# Fitting an antibody to a BP74 N-terminal domain-containing protein

The surface this antibody covers is mostly loop, with charged and hydrophobic side chains lying side by side, and includes a little strand and helix. It belongs to a BP74 N-terminal domain-containing protein from Pseudomonadota.

Target sequence: MTENAYFAFWQASPDGIVNTFFFKLTDPAKIAEARAILADTSLIRRHVHGTIRQSRVAYNPNWSFHIDPESVGFFERQIEVCDANMAHIDSRLDEVGGSFLPRSFWCPWSSAIAAEVTHLVEPETEKLKI

The binder is an antibody Fv, with its heavy chain (HC) and light chain (LC) each numbered sequentially.

Starting design: VH: QVQLVQSGAEVKKPGASVKVSCKASGYTFSEYVINWVRQAPGQGLEWMGWIIPEFDYTDYAQKVQGRVTMTADTSTSTAYMDLRSLRSDDTAVYYCARMDTSRSGSGMDVWGQGTTVTVSS VL: DIVMTQTPLSLSVTPGQPASISCKSSQSLVNSYGRTKLYWYLQKPGQPPQLLIYEASNRYSGVPDRFSGSGSGTDFTLKISRVEAEDVGIYYCMQTLDSPYTFGQGTKVEIK

Computed backbone of the complex, before any changes:
């Protein structure tokens, strides 16, 4: 019942670069939802939202921040007021939760959940094995 | 027809609270951010905050932070602004305005008729 | 906070003559997608504000073509090519680049 699962989402930036972000889920219902989205090849793209935490985690090695595992959800429609690309967040991290991304809420509309990576994460360290 | 209809005028004493409603019709309520903007007598426009109805996510202007709560009820297509601990300088017309959340959106394109809130002893 | 400064604060215009209103922002209003988050509103007497121009230069639906917006970065202009009696009111520029959203002080336009 306390199993964690780890996933990736992709985000296209305005300059055409595709970046990868890794996130953790701890809620069994959210884990099941993520797996159902990934299993259904007929679905509209599902975007990932959540609350930014300004610290590094071993399972998200490309970025200096992560999404709070308990805050993750999925959405479909564009919401500009919490939309940002992950590289821009990384460059303005000290402003997150102030004028930039108030309350640290992030809803990257250009994101798409891409894969489960649980099998690539070392349980003791949570380090992503690439 | 896209429309925002606000609740009626309020007269309050300092220290009281007011809750203004903003009922939307003619569009899909959850697709738009709702902003609240006020205008004191003879003054310019002052943004108070917004709510994303779908996520119940809000942002408030610092001047009213701690005294305001913005909520939305998607089942009735209605947004609410609750301002507490009223002061005389809260006397204003309060507007709700929808905002298109897309990158191609036109901003605050439809406004409510305004709600006059008067705070006096 | 992004400061929006309008000039002039008041205009008195002969009907049929042009009017021009300046809005300057304390920082660039261009977002990470290259869009300029600058808007113009008209508040006619006794009415809520109405949208005229979005993203610096685009006329909103139903707005007469005598209204035009221009500018980039920090300097913006609203022009009315021939002022009519119905154009009387207070004009505001507004930004949505960063929280808090901010308005200029307003420019009152009157007919001589």
């Amino acid at each position: 019942m306390t199993e964690n699962a780890y996933f990736a989402f992709w985000q296209a930036s305005p300059d055409g670069i595709v970046n990868t972000f890794f996130f953790k889920l701890t809620d069994p219902a959210k884990i099941a939802e993520a797996r159902a989205i990934l299993a259904d090849t007929s679905l509209i793209r599902r975007h990932v939202h959540g609350t930014i935490r300004q610290s590094r985690v071993a399972y998200n090695p490309n970025w200096s921040f992560h999404i709070d595992p308990e805050s993750v959800g999925f959405f479909e429609r564009q919401i500009e007021v919490c939309d940002a690309n992950m590289a821009h967040i990384d460059s303005r991290l000290d402003e997150v939760g102030g004028s930039f991304l108030p309350r640290s809420f992030w809803c990257p509309w250009s994101s798409a959940i891409a894969a489960e990576v649980t099998h690539l994460v070392e349980p003791e360290t949570e380090k992503l094995k690439i | 027809q896209v429309q925002l209809v606000q609740s009626g005028a309020e007269v309050k004493k300092p220290g009281a609270s007011v809750k203004v409603s903003c009922k939307a019709s003619g569009y899909t309520f959850s697709e738009y951010v709702i902003n609240w903007v006020r205008q004191a007598p003879g003054q310019g426009l002052e943004w108070m905050g917004w709510i994303i109805p779908e996520f119940d996510y809000t942002d408030y202007a610092q001047k009213v932070q701690g005294r305001v709560t913005m909520t939305a009820d998607t089942s009735t297509s209605t947004a609410y602004m609750d301002l507490r601990s009223l002061r005389s300088d809260d006397t204003a017309v309060y507007y709700c305005a929808r905002m298109d959340t897309s990158r191609s959106g036109s901003g605050m394109d439809v406004w409510g008729q305004g709600t006059t809130v008067t705070v006096s002893s | 906070d992004i400061v929006m400064t309008q000039t002039p604060l008041s205009l008195s215009v002969t009907p049929g003559q042009p009017a021009s209103i300046s809005c300057k922002s304390s920082q660039s209003l261009v977002n990470s997608y290259g869009r300029t988050k600058l808007y113009w509103y008209l508040q006619k007497p006794g009415q809520p504000p109405q949208l005229l121009i979005y993203e610096a230069s685009n006329r909103y639906s139903g707005v007469p073509d005598r209204f035009s917006g221009s500018g980039s970065g920090t300097d913006f202009t609203l022009k009315i090519s021939r002022v009519e009696a119905e154009d009387v009111g207070i004009y505001y520029c507004m930004q949505t680049l960063d929280s808090p959203y901010t308005f200029g002080q307003g420019t009152k336009v009157e007919i001589k």

All structures here are computer models, and the effects on binding are predicted from them rather than measured. Each trial mutates the working design, the best one so far.

## 1. HC Phe55Tyr

HC Phe55 rests against target Phe75, Ile79 and Phe105. What does adding a hydroxyl with Phe55Tyr do?

Predicted binding is essentially unchanged, so phenylalanine stays. Tyrosine keeps target Ile79 and Phe105 but loses Phe75, suggesting that its ring does much the same job.

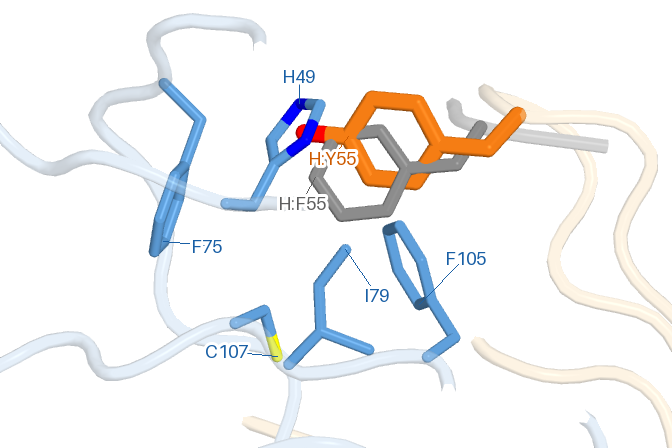
HC Phe55Tyr, with the old side chain gray, the new one orange, and target residues including Phe75, Ile79 and Phe105 blue. Dashes in these pictures mark polar contacts in a single prediction; a bond that most other predictions lack is treated as absent in the text.

## 2. HC Thr101Asp

HC Thr101 touches target Ile79 and hydrogen-bonds to the backbone at Gln78 and Glu80. How does Thr101Asp fare beside a glutamate?

Predicted binding is stronger, and the mutation is kept. Aspartate preserves the backbone-to-backbone bond with target Glu80 and adds hydrogen bonds to the backbone of Glu80 and Val81. These probably outweigh the repulsion between the two acids.

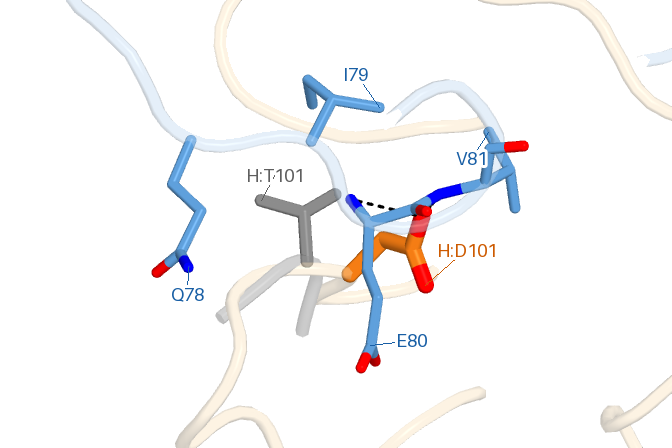
HC Thr101Asp beside target Gln78 through Val81.

## 3. HC Arg103Glu

HC Arg103 only grazes target Gln78. Does reversing its charge with Arg103Glu matter?

Predicted binding holds steady, and arginine remains. The glutamate bonds to target Gln78 through its backbone, which may explain why charge counts for little.

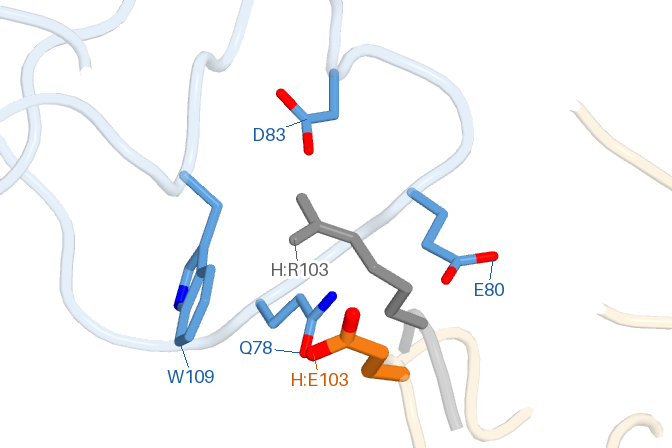
HC Arg103Glu with target Gln78, Glu80 and Asp83.

## 4. HC Phe55Ser

The ring of HC Phe55 now lies among target His49, Phe75 and Phe105. What follows when Phe55Ser puts a small polar residue there?

Predicted binding is far weaker, and phenylalanine stays. The model cannot place this variant reliably, so lost aromatic packing is only a plausible explanation.

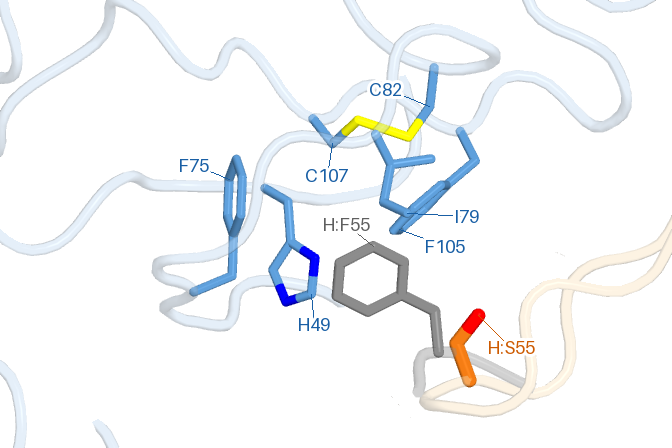
HC Phe55Ser with target His49, Phe75 and Phe105.

## 5. HC Tyr57Phe

HC Tyr57 leans on target Arg103 and Phe105. What happens when Tyr57Phe removes its hydroxyl?

Predicted binding is reduced, so the mutation is dropped. The new ring touches only target Phe105, while HC Arg103 gains contact with target Gln78. These small changes do not establish a cause.

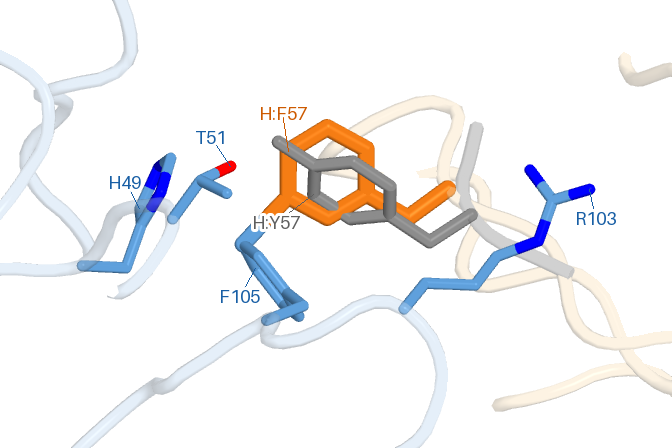
HC Tyr57Phe near target His49, Arg103 and Phe105.

## 6. HC Thr58Trp + LC Ser32Tyr

HC Thr58 hydrogen-bonds to target Arg103, and LC Ser32 scarcely reaches target Pro14 and His88. What comes of two larger residues, HC Thr58Trp + LC Ser32Tyr?

The pair improves predicted binding and enters the working design. Tryptophan lies against target Arg103, and tyrosine covers target Pro14, Asn85 and His88, although LC Lys37 loses its salt bridge to target Glu80. Broader packing probably helps, but neither mutation can be credited alone.

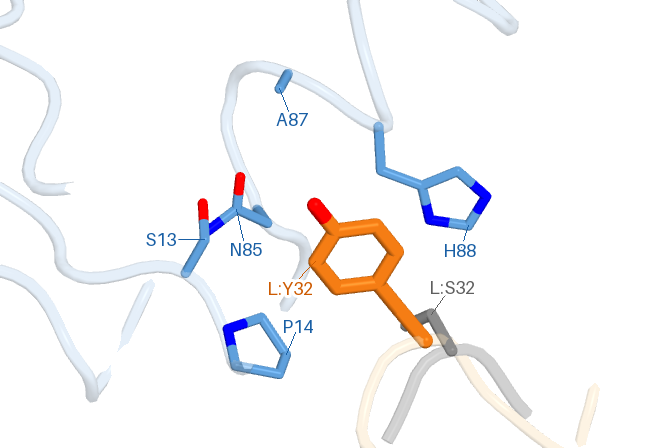
LC Ser32Tyr with target Pro14, Asn85 and His88.

## 7. HC Tyr57Val

HC Tyr57 now contacts target His49, Cys82 and Phe105, with hydrogen bonds to His49 and the Gly50 backbone. Where does Tyr57Val lead?

It leads to stronger predicted binding and is carried forward. Valine touches only target Phe105, but HC Phe55 exchanges target Ile79 for Cys82, and HC Asp101 picks up Ile79. Unlike either aromatic residue, valine may leave its neighbours room to settle.

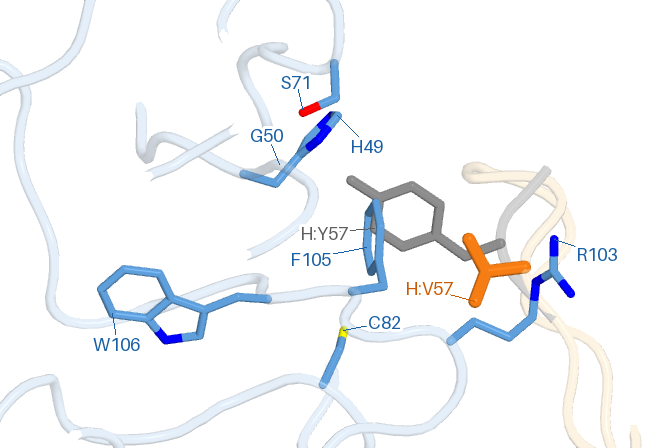
HC Tyr57Val with target His49, Gly50, Cys82 and Phe105.

## 8. HC Trp58Thr + HC Asp101Thr + LC Ala56Val

HC Trp58 meets target Arg103, HC Asp101 bonds to the target backbone at Glu80 and Val81, and LC Ala56 has no consistent partner. What is the effect of HC Trp58Thr + HC Asp101Thr + LC Ala56Val?

Predicted binding weakens, and none is kept. HC Thr58 hardly reaches target Arg103, HC Thr101 lacks aspartate's side-chain bonds, and LC Val56 still has no partner. The two reversions are the likelier causes.

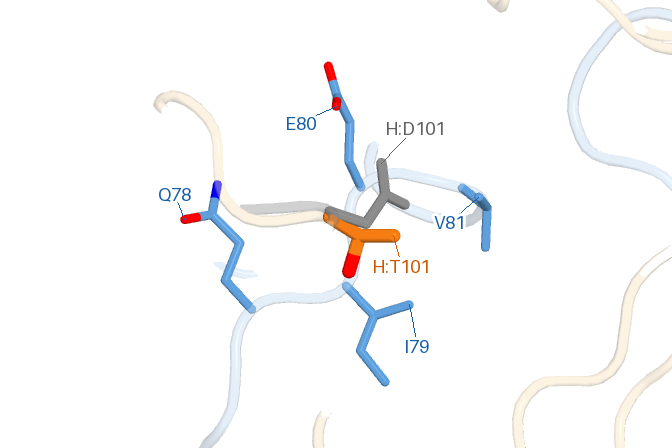
HC Asp101Thr beside target Gln78 through Val81.

## 9. HC Phe55Arg + LC Tyr33Val + LC Tyr101Arg

HC Phe55 contacts target His49, Phe75, Cys82 and Phe105. LC Tyr33 touches target Pro14, and LC Tyr101 skims target Val81. How does HC Phe55Arg + LC Tyr33Val + LC Tyr101Arg compare?

Predicted binding is weaker, so all three are discarded. The LC contacts persist, but HC Arg55 misses target Phe75 and Cys82, the binder shifts, and HC Asp101 loses two hydrogen bonds. Arginine may suit that largely hydrophobic patch poorly, though its effect is not isolated.

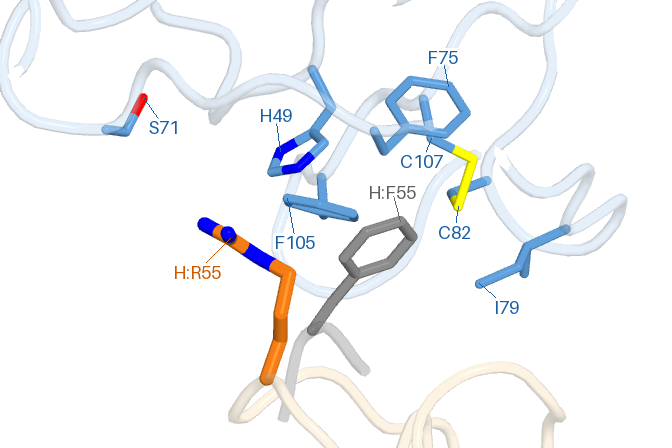
HC Phe55Arg with target His49, Phe75, Cys82 and Phe105.

## 10. LC Ser99Asp

LC Ser99 sits against the target's own Ser99. What does a negative charge from LC Ser99Asp do?

It leaves predicted binding about the same, and serine stays. Aspartate only brushes target Ser99 and Pro102, while HC Trp50 gains contact with Pro102, perhaps an even trade.

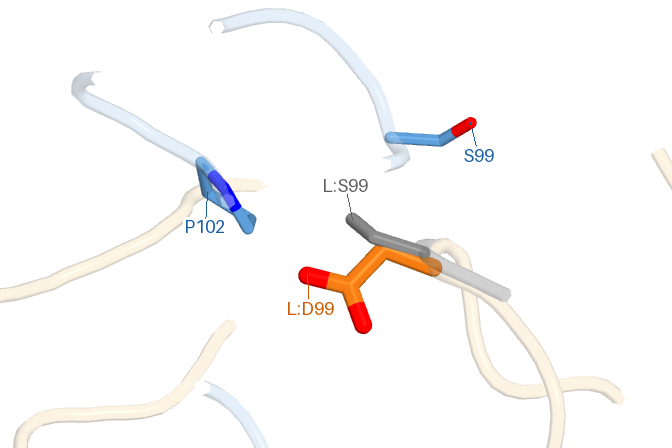
LC Ser99Asp near target Ser99 and Pro102.

## 11. HC Asp101Ile

HC Asp101 bonds to the target backbone but lies near the negative charge of target Glu80. What if Asp101Ile makes it hydrophobic?

Predicted binding is greatly reduced, and aspartate stays. Isoleucine contacts target Arg77, Gln78 and Ile79 and keeps the backbone-to-backbone bond. That packing apparently cannot replace the side-chain hydrogen bonds.

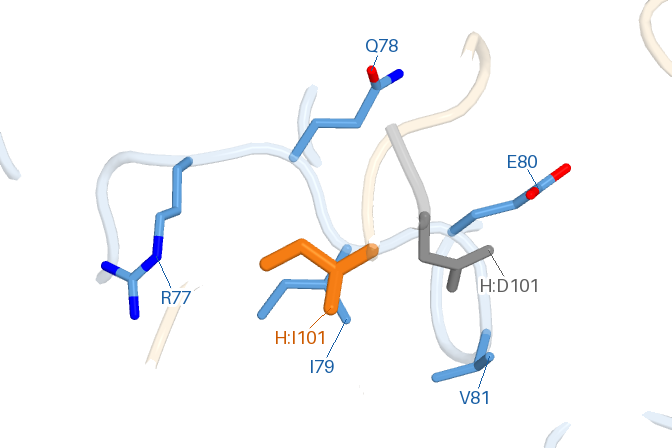
HC Asp101Ile beside target Arg77 through Val81.

## 12. HC Asp101Phe

HC Asp101 also presses against target Ile79 and Glu80. How does a ring, through Asp101Phe, fare there?

Weaker predicted binding rules it out. Phenylalanine touches target Ile79, Glu80 and Val81 but makes none of aspartate's hydrogen bonds, the probable cost. HC Arg103 also loses a salt bridge to target Asp83.

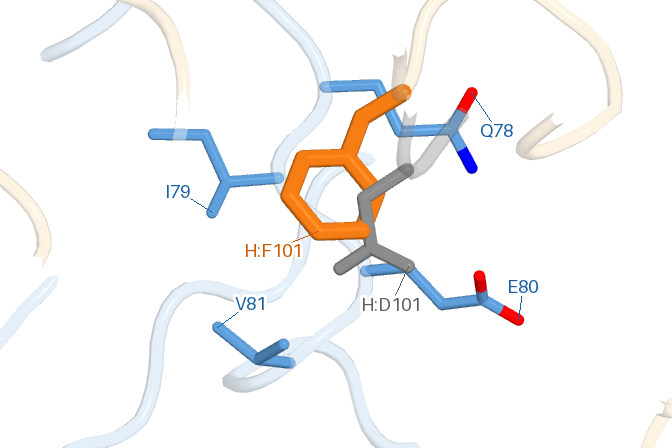
HC Asp101Phe with target Ile79, Glu80 and Val81.

## 13. HC Ser102Trp

Next door, HC Ser102 touches target Gln78. What does the added bulk of Ser102Trp bring?

Predicted binding is reduced, so serine remains. Tryptophan reaches target Arg77, but HC Asp101 and HC Arg103 both lose hydrogen bonds to the target. The large ring seems to disturb its own loop.

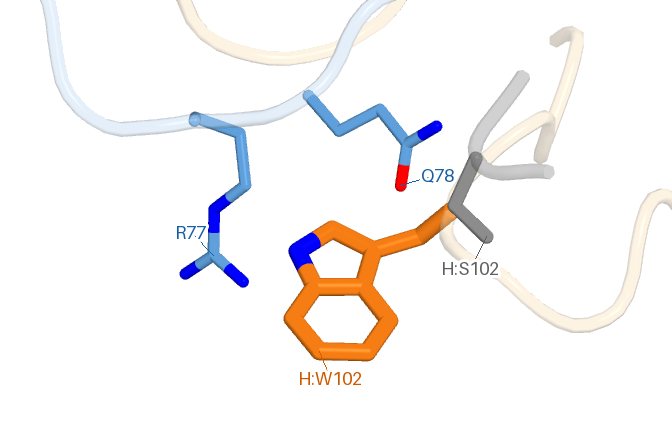
HC Ser102Trp near target Arg77 and Gln78.

## 14. HC Ser30Thr + HC Met108Ile + LC Ser99Asp

HC Ser30 and HC Met108 make no lasting target contact, while LC Ser99 meets target Ser99. What results from HC Ser30Thr + HC Met108Ile + LC Ser99Asp?

Predicted binding is improved, and all three are adopted. Neither new HC residue engages the target steadily, and the LC aspartate again just skims target Ser99 and Pro102. Since it was neutral alone, the HC mutations may contribute indirectly, but the contacts do not explain the gain.

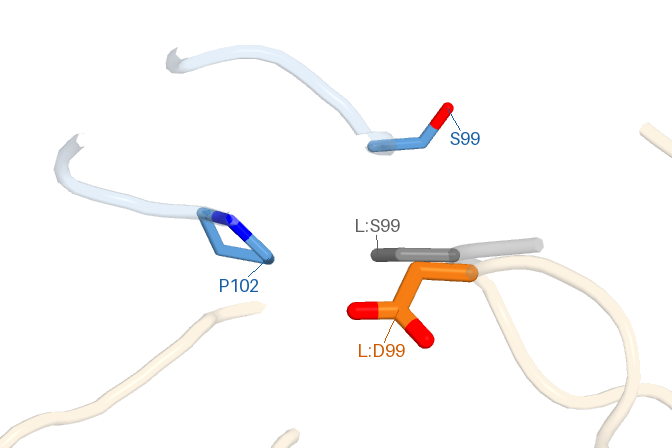
LC Ser99Asp with target Ser99 and Pro102.

## 15. HC Trp58Glu

HC Trp58 lies against target Arg103. How does an opposite charge, from Trp58Glu, compare with the ring?

Predicted binding is weaker, and tryptophan stays. Glutamate does form a salt bridge with target Arg103, but the cost of stripping water from the charges may make it worth less than broad aromatic contact.

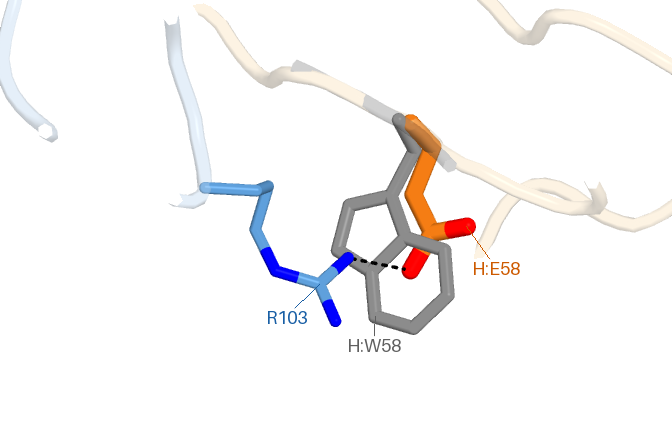
HC Trp58Glu beside target Arg103.

## 16. HC Asp101Thr

HC Asp101 still bonds to the backbone of target Glu80 and Val81. What does Asp101Thr do on its own?

It reduces predicted binding, so aspartate is retained. Threonine keeps target Ile79 and the backbone-to-backbone bond with Glu80. The side-chain bonds disappear, again suggesting that they are aspartate's advantage.

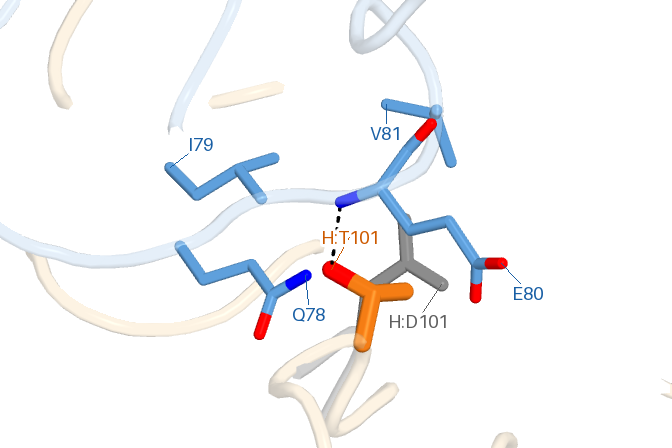
HC Asp101Thr with target Gln78 through Val81.

## What this target wants from a binder

The best design comes from trial 14, with far stronger predicted binding than the start. It carries HC Ser30Thr + Tyr57Val + Thr58Trp + Thr101Asp + Met108Ile and LC Ser32Tyr + Ser99Asp, and its interface is modelled with confidence.

Final design: VH: QVQLVQSGAEVKKPGASVKVSCKASGYTFTEYVINWVRQAPGQGLEWMGWIIPEFDVWDYAQKVQGRVTMTADTSTSTAYMDLRSLRSDDTAVYYCARMDDSRSGSGIDVWGQGTTVTVSS VL: DIVMTQTPLSLSVTPGQPASISCKSSQSLVNYYGRTKLYWYLQKPGQPPQLLIYEASNRYSGVPDRFSGSGSGTDFTLKISRVEAEDVGIYYCMQTLDDPYTFGQGTKVEIK

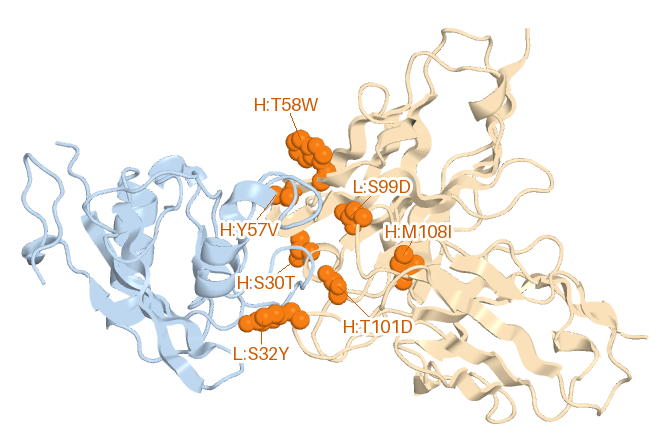
The whole final complex, with the target pale blue, the binder pale orange, and side chains that differ from the start as orange spheres.

The predictions favor aspartate at HC 101, bonding to the backbone of target Glu80 and Val81 despite the nearby like charge. They favor an aromatic ring at HC 55, on the patch around target Phe105, with compact valine at HC 57 and tryptophan at HC 58 against target Arg103. Tyrosine at LC 32 covers target Pro14, Asn85 and His88, though its separate contribution is untested.

They disfavor serine at HC 55, phenylalanine at HC 57, glutamate at HC 58, threonine or hydrophobic residues at HC 101, and bulky tryptophan at HC 102. In these models, extra packing does not repay the loss of hydrogen bonds to the target loop's backbone.